The binder covers a stretch of β-strands on its target, together with the helices and loops that border them, a surface that mixes nonpolar and charged side chains. The target is an archaeal RelE/ParE family toxin from a type II toxin-antitoxin system, and the binder is a 68-residue minibinder.

Target sequence: MIKKPVSIELIEDAKEAYEKLNKIIGEQKLKGKTTSEEIKLWKGIQRSFDLIQENPFYGRNAKKKQIPEIYLIKHEVKNLFIVDLPLFWRMIYTLESDKIEIVSFILDIFNHKDYNKKFGFKGK

Starting binder: QAPIYMLLRRDLRRLRRLIRFAERHLGPSGYFESRRIQRREGIAASLRYVRRRVSGSARRELRRIARA

Every structure and every change in binding here is computed, not measured. Each candidate makes substitutions in the best binder so far, called the current lead, and is compared with it.

## Candidate 1: position 12

Leucine 12 lies in the first helix of the starting binder, which has no reliable placement on the target. What does changing leucine 12 to phenylalanine do to target engagement?

The prediction is stronger engagement, and the substitution is kept. Phe12 settles against the target's Ile11, His75, Val77, Phe105 and Leu107. Its broad ring probably fills this largely nonpolar patch well enough to anchor the binder.

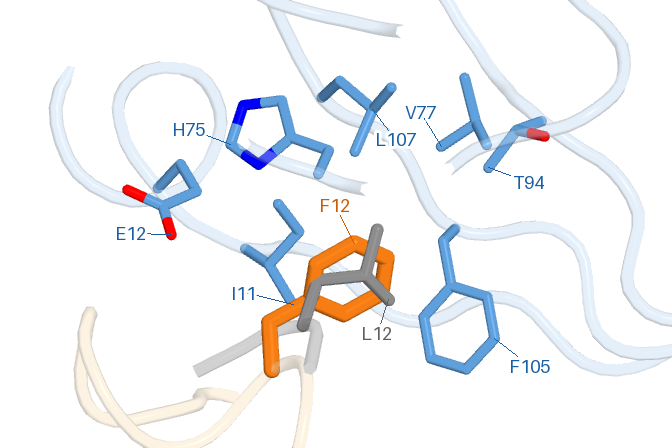
Leucine 12 to phenylalanine near the target's Ile11, His75 and Phe105, with the old side chain gray, the new one orange and target residues blue. These views use one predicted model apiece and draw its polar contacts as dashes; the text counts only contacts that most of the models share.

## Candidate 2: position 3

Proline 3, in a loop, grazes the target's Ile8 and Gln53. In which direction does proline 3 to glycine push binding?

Upward, in the model, so it is carried forward. Gly3 forms a backbone hydrogen bond with the target's Ile8, and the binder's Glu23 gains contact with Lys99. Glycine's flexibility may let the chain approach the target's strand.

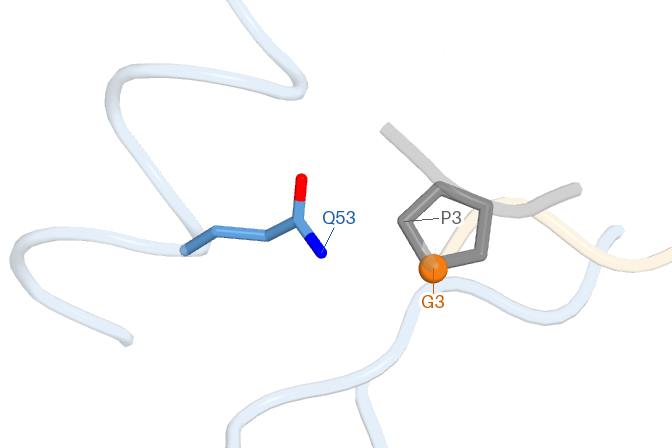
Proline 3 to glycine near the target's Gln53.

## Candidate 3: position 23

Glutamate 23, in the first helix, hydrogen bonds to the target's Ser97 and the backbone of Ile100 and Glu101, and rests against Lys99 and Ile100. Does the glutamate 23 to alanine variant bind less well than the current lead?

Yes, it is predicted to bind less well, and Glu23 stays. The binder shifts to another pose, where Ala23 only brushes the target's Glu9, Ile11 and Phe105. The lost hydrogen bonds may have helped position the helix.

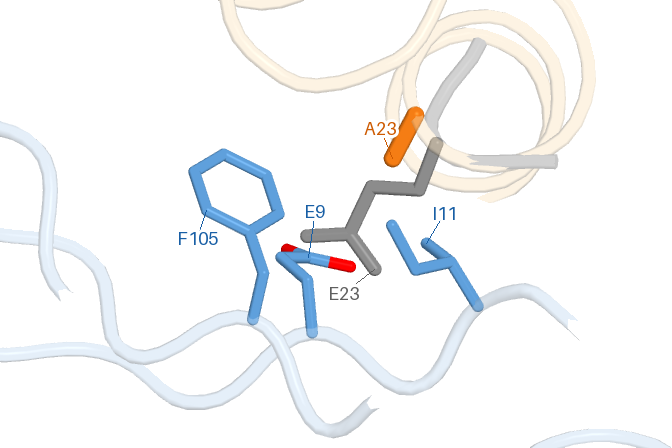
Glutamate 23 to alanine near the target's Glu9, Ile11 and Phe105.

## Candidate 4: positions 2 and 7

Alanine 2, in a loop, skims the target's Gln53. Leucine 7, in the binder's strand, pairs its backbone with the target's Leu10 and leans on Ile11. What follows from alanine 2 to leucine together with leucine 7 to glutamate?

Probably much weaker engagement, so both are dropped. The model finds no dependable pose. A charge beside the target's nonpolar Ile11 is a plausible cause, but neither substitution is tried alone.

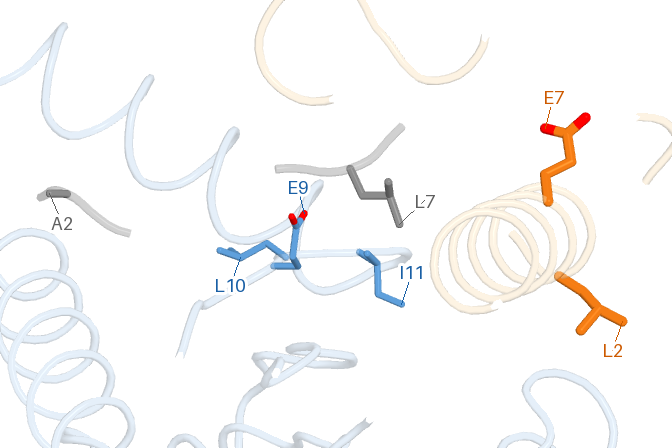
Leucine 7 to glutamate, made with alanine 2 to leucine, near the target's Glu9, Leu10 and Ile11.

## Candidate 5: positions 9 and 15

In the first helix, arginine 9 lightly touches the target's Glu12 and Glu16, while leucine 15 sits against Phe105. Which way do arginine 9 to tryptophan and leucine 15 to valine push binding?

Predicted binding rises, and both are kept. Trp9 lies against the target's Ile11, Glu12, Tyr71, His75 and Leu107 and hydrogen bonds to Glu12 and Asp13, while Val15 hardly reaches Phe105. The binder's strand gains contacts, though its Arg16 loses a salt bridge to Glu96. The large indole may explain the gain, but the credit belongs to the pair.

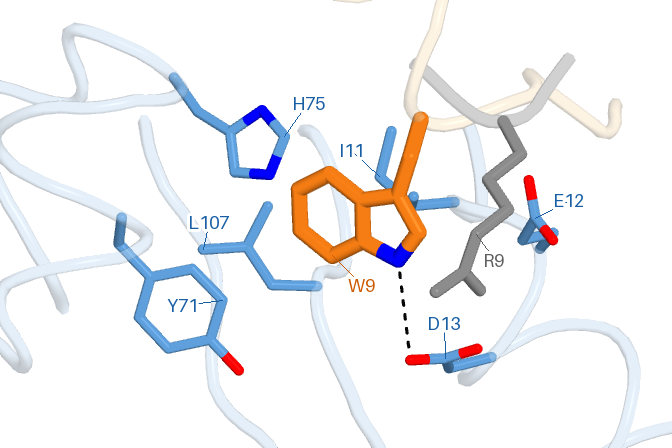
Arginine 9 to tryptophan near the target's Ile11, Asp13, Tyr71 and His75.

## Candidate 6: position 19

Isoleucine 19, in the first helix, contacts the target's Glu96 and Phe105. Does isoleucine 19 to methionine leave the binder weaker than the current lead?

No, it is expected to bind better and takes the lead. Met19 keeps both contacts and adds the target's Val103, probably because its unbranched chain reaches farther. The binder's Arg39 also gains a hydrogen bond to Ser7.

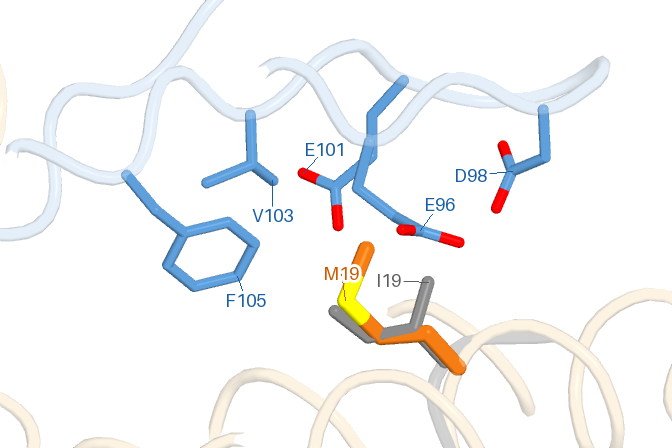
Isoleucine 19 to methionine near the target's Glu96, Val103 and Phe105.

## Candidate 7: position 12

Phenylalanine 12 covers the target's Ile11, His75, Val77, Phe105 and Leu107. How does phenylalanine 12 to serine affect engagement?

Predicted engagement falls sharply, and Phe12 stays. No trustworthy pose emerges, presumably because a small polar side chain leaves the patch unfilled.

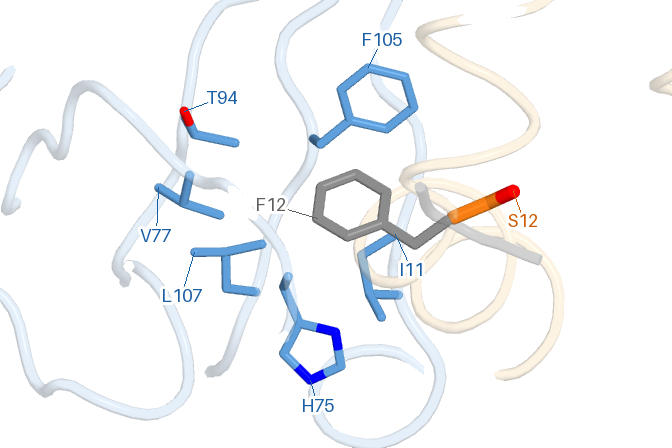
Phenylalanine 12 to serine near the target's Ile11, Val77 and Phe105.

## Candidate 8: position 12

With the same ring on the same target patch, where does phenylalanine 12 to arginine send binding?

Far downward, by prediction, and the candidate is discarded. The model cannot place this binder with confidence. Arginine has length, but its charge probably suits these nonpolar surroundings poorly.

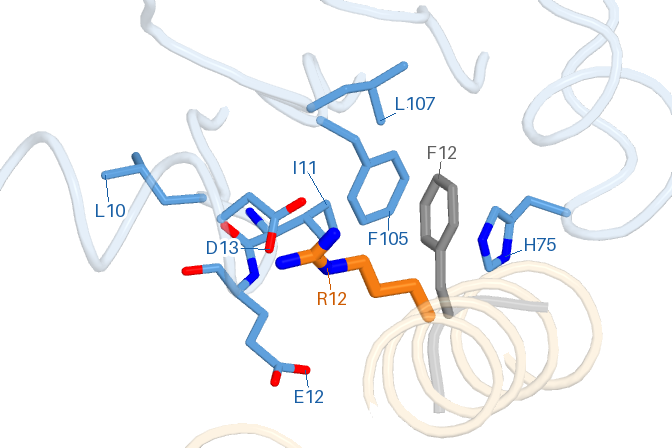
Phenylalanine 12 to arginine near the target's Ile11, His75 and Phe105.

## Candidate 9: position 12

Phe12 still spans the target's patch from Ile11 to Val77. Does phenylalanine 12 to leucine, the starting residue, bind less well than the current lead?

Yes, far less well in the model, so Phe12 remains. Leu12 touches the target's His75 and Phe105 but misses Ile11, Val77 and Leu107, and the binder's Leu7 loses its backbone bond to Glu12. Being nonpolar seems insufficient without the ring's size and shape.

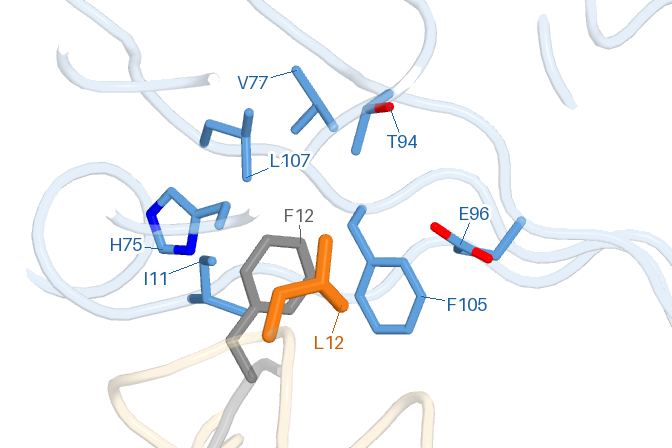
Phenylalanine 12 to leucine near the target's His75, Phe105 and Leu107.

## Candidate 10: positions 17 and 31

Arginine 17, in the first helix, forms a salt bridge with the target's Glu76. Tyrosine 31, in the second, hydrogen bonds to Asp98 and Glu101 and lies against Ile100. What comes of arginine 17 to serine with tyrosine 31 to lysine?

Probably far weaker engagement, and neither is kept. Ser17 has no lasting target contact. Lys31 forms salt bridges with the target's Asp98 and Glu101, and the binder's Arg13 picks up Glu76. These new charge pairs apparently cannot offset the losses, which cannot be assigned to either substitution alone.

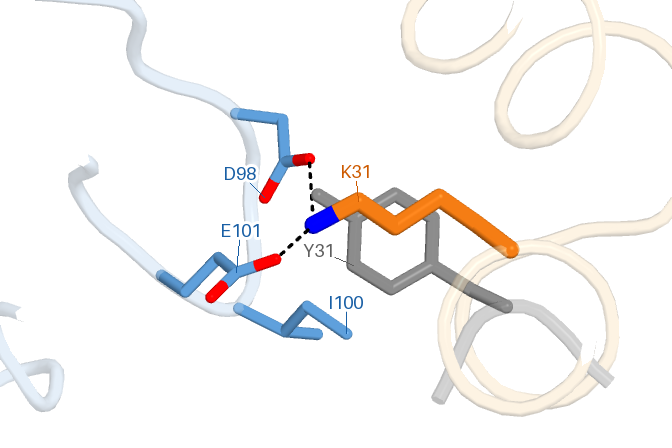
Tyrosine 31 to lysine near the target's Asp98, Ile100 and Glu101.

## Candidate 11: position 39

Arginine 39, in the second helix, forms salt bridges with the target's Glu9 and Glu101 and hydrogen bonds to Ser7. In which direction does arginine 39 to alanine move binding?

Steeply downward, the model predicts, so Arg39 stays. The pose becomes uncertain, likely because alanine has neither the reach nor the charge to link these acidic residues.

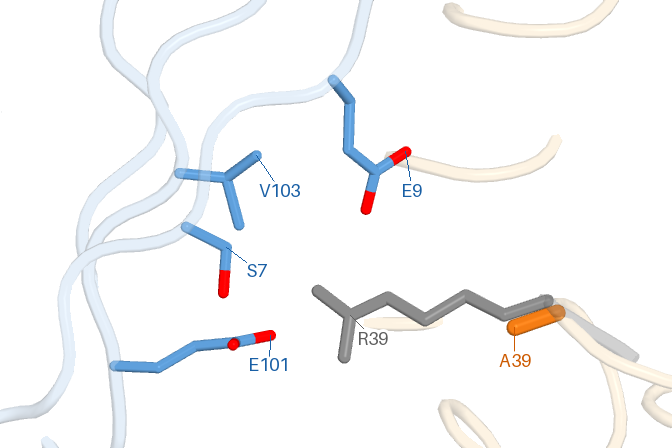
Arginine 39 to alanine near the target's Ser7, Glu9 and Glu101.

## Candidate 12: position 3

Glycine 3 now only skims the target's Ser7 and Ile8. Is the glycine 3 to glutamine variant a weaker binder than the current lead?

Yes, it is predicted to be weaker and is set aside. Gln3 just brushes the target's Ile8, and the binder's Phe12 and Phe32 lose contact with His75 and Pro5, respectively. Local contacts explain little, though glycine's advantage over both proline and glutamine suggests that flexibility helps.

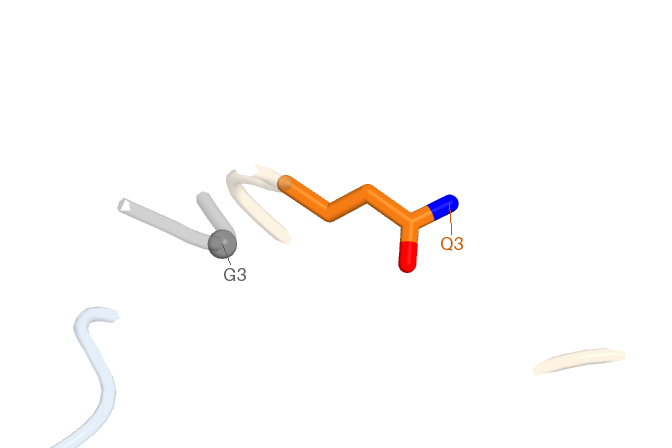
Glycine 3 to glutamine, with no target residue close enough to be drawn.

## Candidate 13: position 6

Methionine 6, in the binder's strand, rests on the target's Lys15. What does methionine 6 to tyrosine mean for engagement?

Probably stronger engagement, and this becomes the current lead. Tyr6 keeps the target's Lys15 and adds Leu10. A flat ring may cover both the leucine and the lysine's hydrocarbon stem better than methionine does.

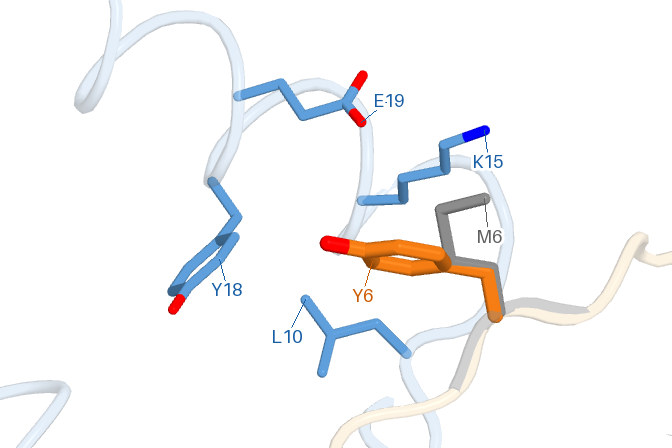
Methionine 6 to tyrosine near the target's Leu10, Lys15 and Tyr18.

## Candidate 14: position 17

Arginine 17 pairs with the target's Glu76. Which way does arginine 17 to tyrosine push binding?

Strongly downward in the prediction, so Arg17 stays. Tyr17 scarcely meets the target's Glu76, and the binder's Trp9, Arg13 and Met19 lose contacts too. A neutral ring apparently cannot stand in for the salt bridge.

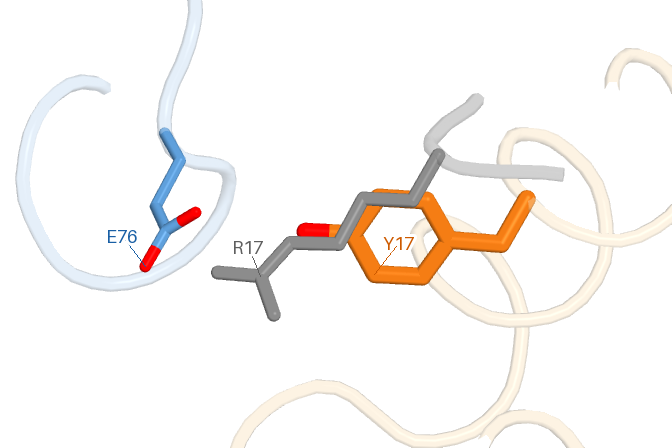
Arginine 17 to tyrosine near the target's Glu76.

## Candidate 15: position 28

Proline 28, in the second helix, grazes the target's Ile100. Does proline 28 to glutamate bind less well than the current lead?

No, it is expected to bind about as well, and the lead is unchanged. Glu28 makes the same glancing contact, suggesting that this position contributes little.

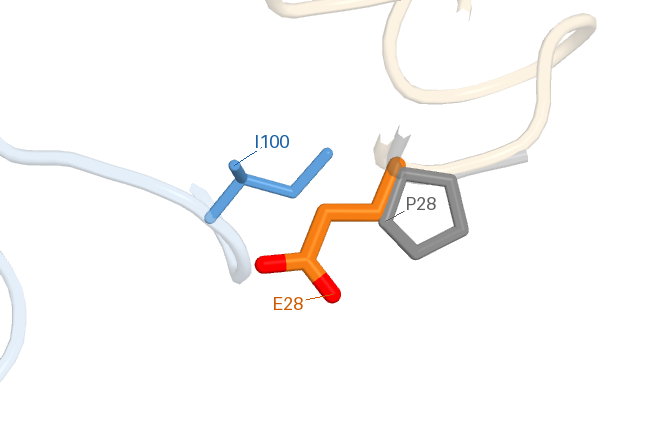
Proline 28 to glutamate near the target's Ile100.

## Candidate 16: positions 20 and 39

Arginine 20, in the first helix, forms a salt bridge with the target's Glu96, and arginine 39 holds Ser7, Glu9 and Glu101. How does engagement respond to arginine 20 to tyrosine with arginine 39 to proline?

It is predicted to weaken greatly, and both are rejected. No reliable pose remains. Both charges are gone, and proline may disrupt the helix. Losing Arg39 alone is already costly in the model, so Arg20's share is unknown.

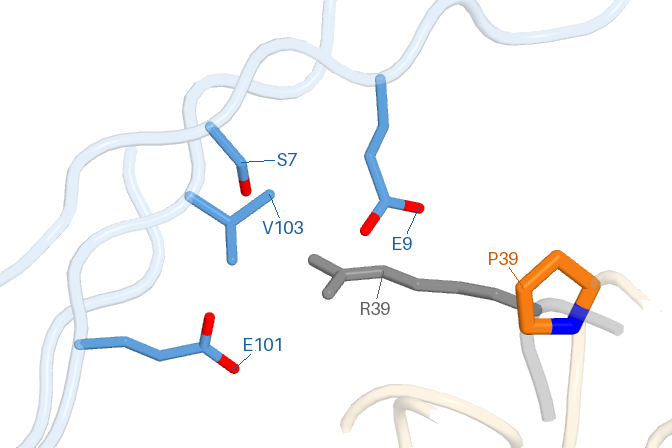
Arginine 39 to proline near the target's Ser7, Glu9 and Glu101.

## Candidate 17: position 16

Arginine 16, in the first helix, hydrogen bonds to the backbone of the target's His75 and Glu76 and lies along Glu96 and Phe105. Where does arginine 16 to serine take binding?

Far downward, as modelled, so Arg16 stays. The binder has no convincing placement, probably because serine is too short to supply either the hydrogen bonds or the packing.

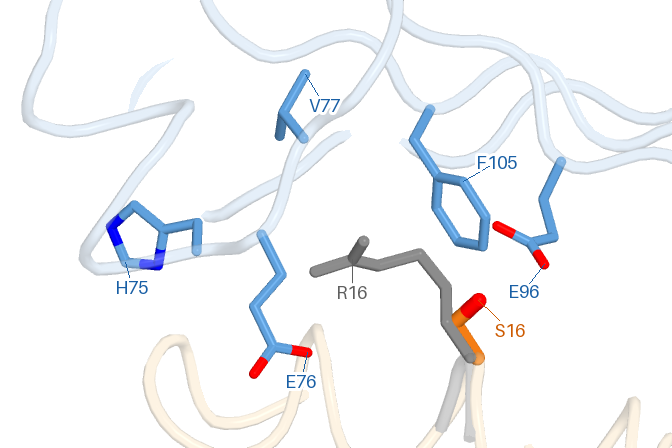
Arginine 16 to serine near the target's His75, Glu76, Glu96 and Phe105.

## What the target favors

The best design is candidate 13, which carries Gly3, Tyr6, Trp9, Phe12, Val15 and Met19. It has a confidently modelled interface and is predicted to bind far better than the start.

Final binder: QAGIYYLLWRDFRRVRRLMRFAERHLGPSGYFESRRIQRREGIAASLRYVRRRVSGSARRELRRIARA

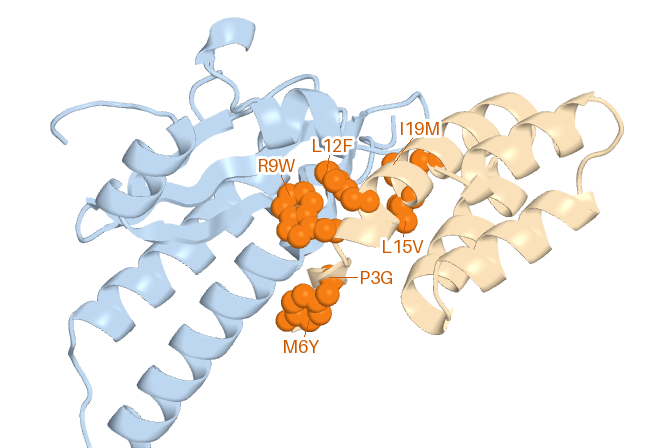
The final complex, with the target pale blue, the binder pale orange and side chains that differ from the start as orange spheres.

The predictions favor large nonpolar side chains over the target's Ile11, His75, Val77, Phe105 and Leu107. Binder position 12 does best with phenylalanine, flanked by Trp9 (tested only with Val15) and by Met19 reaching Val103. They also favor a binder strand paired with the target's Ile8 to Glu12, with flexible Gly3 before it, aromatic Tyr6 over Leu10 and nonpolar Leu7 against Ile11.

Around this core, the model favors long polar side chains on the binder: Arg16 for the target's backbone at His75 and Glu76, Arg17 for Glu76, Arg39 for Glu9 and Glu101, and Glu23 beside the loop at Lys99 and Ile100. Arg20 and Tyr31 also make polar contacts, though neither is tested alone, while position 28 tolerates glutamate. The predictions argue against smaller or charged residues at position 12, and against trading the interface arginines at 16, 17 and 39 for short or neutral side chains.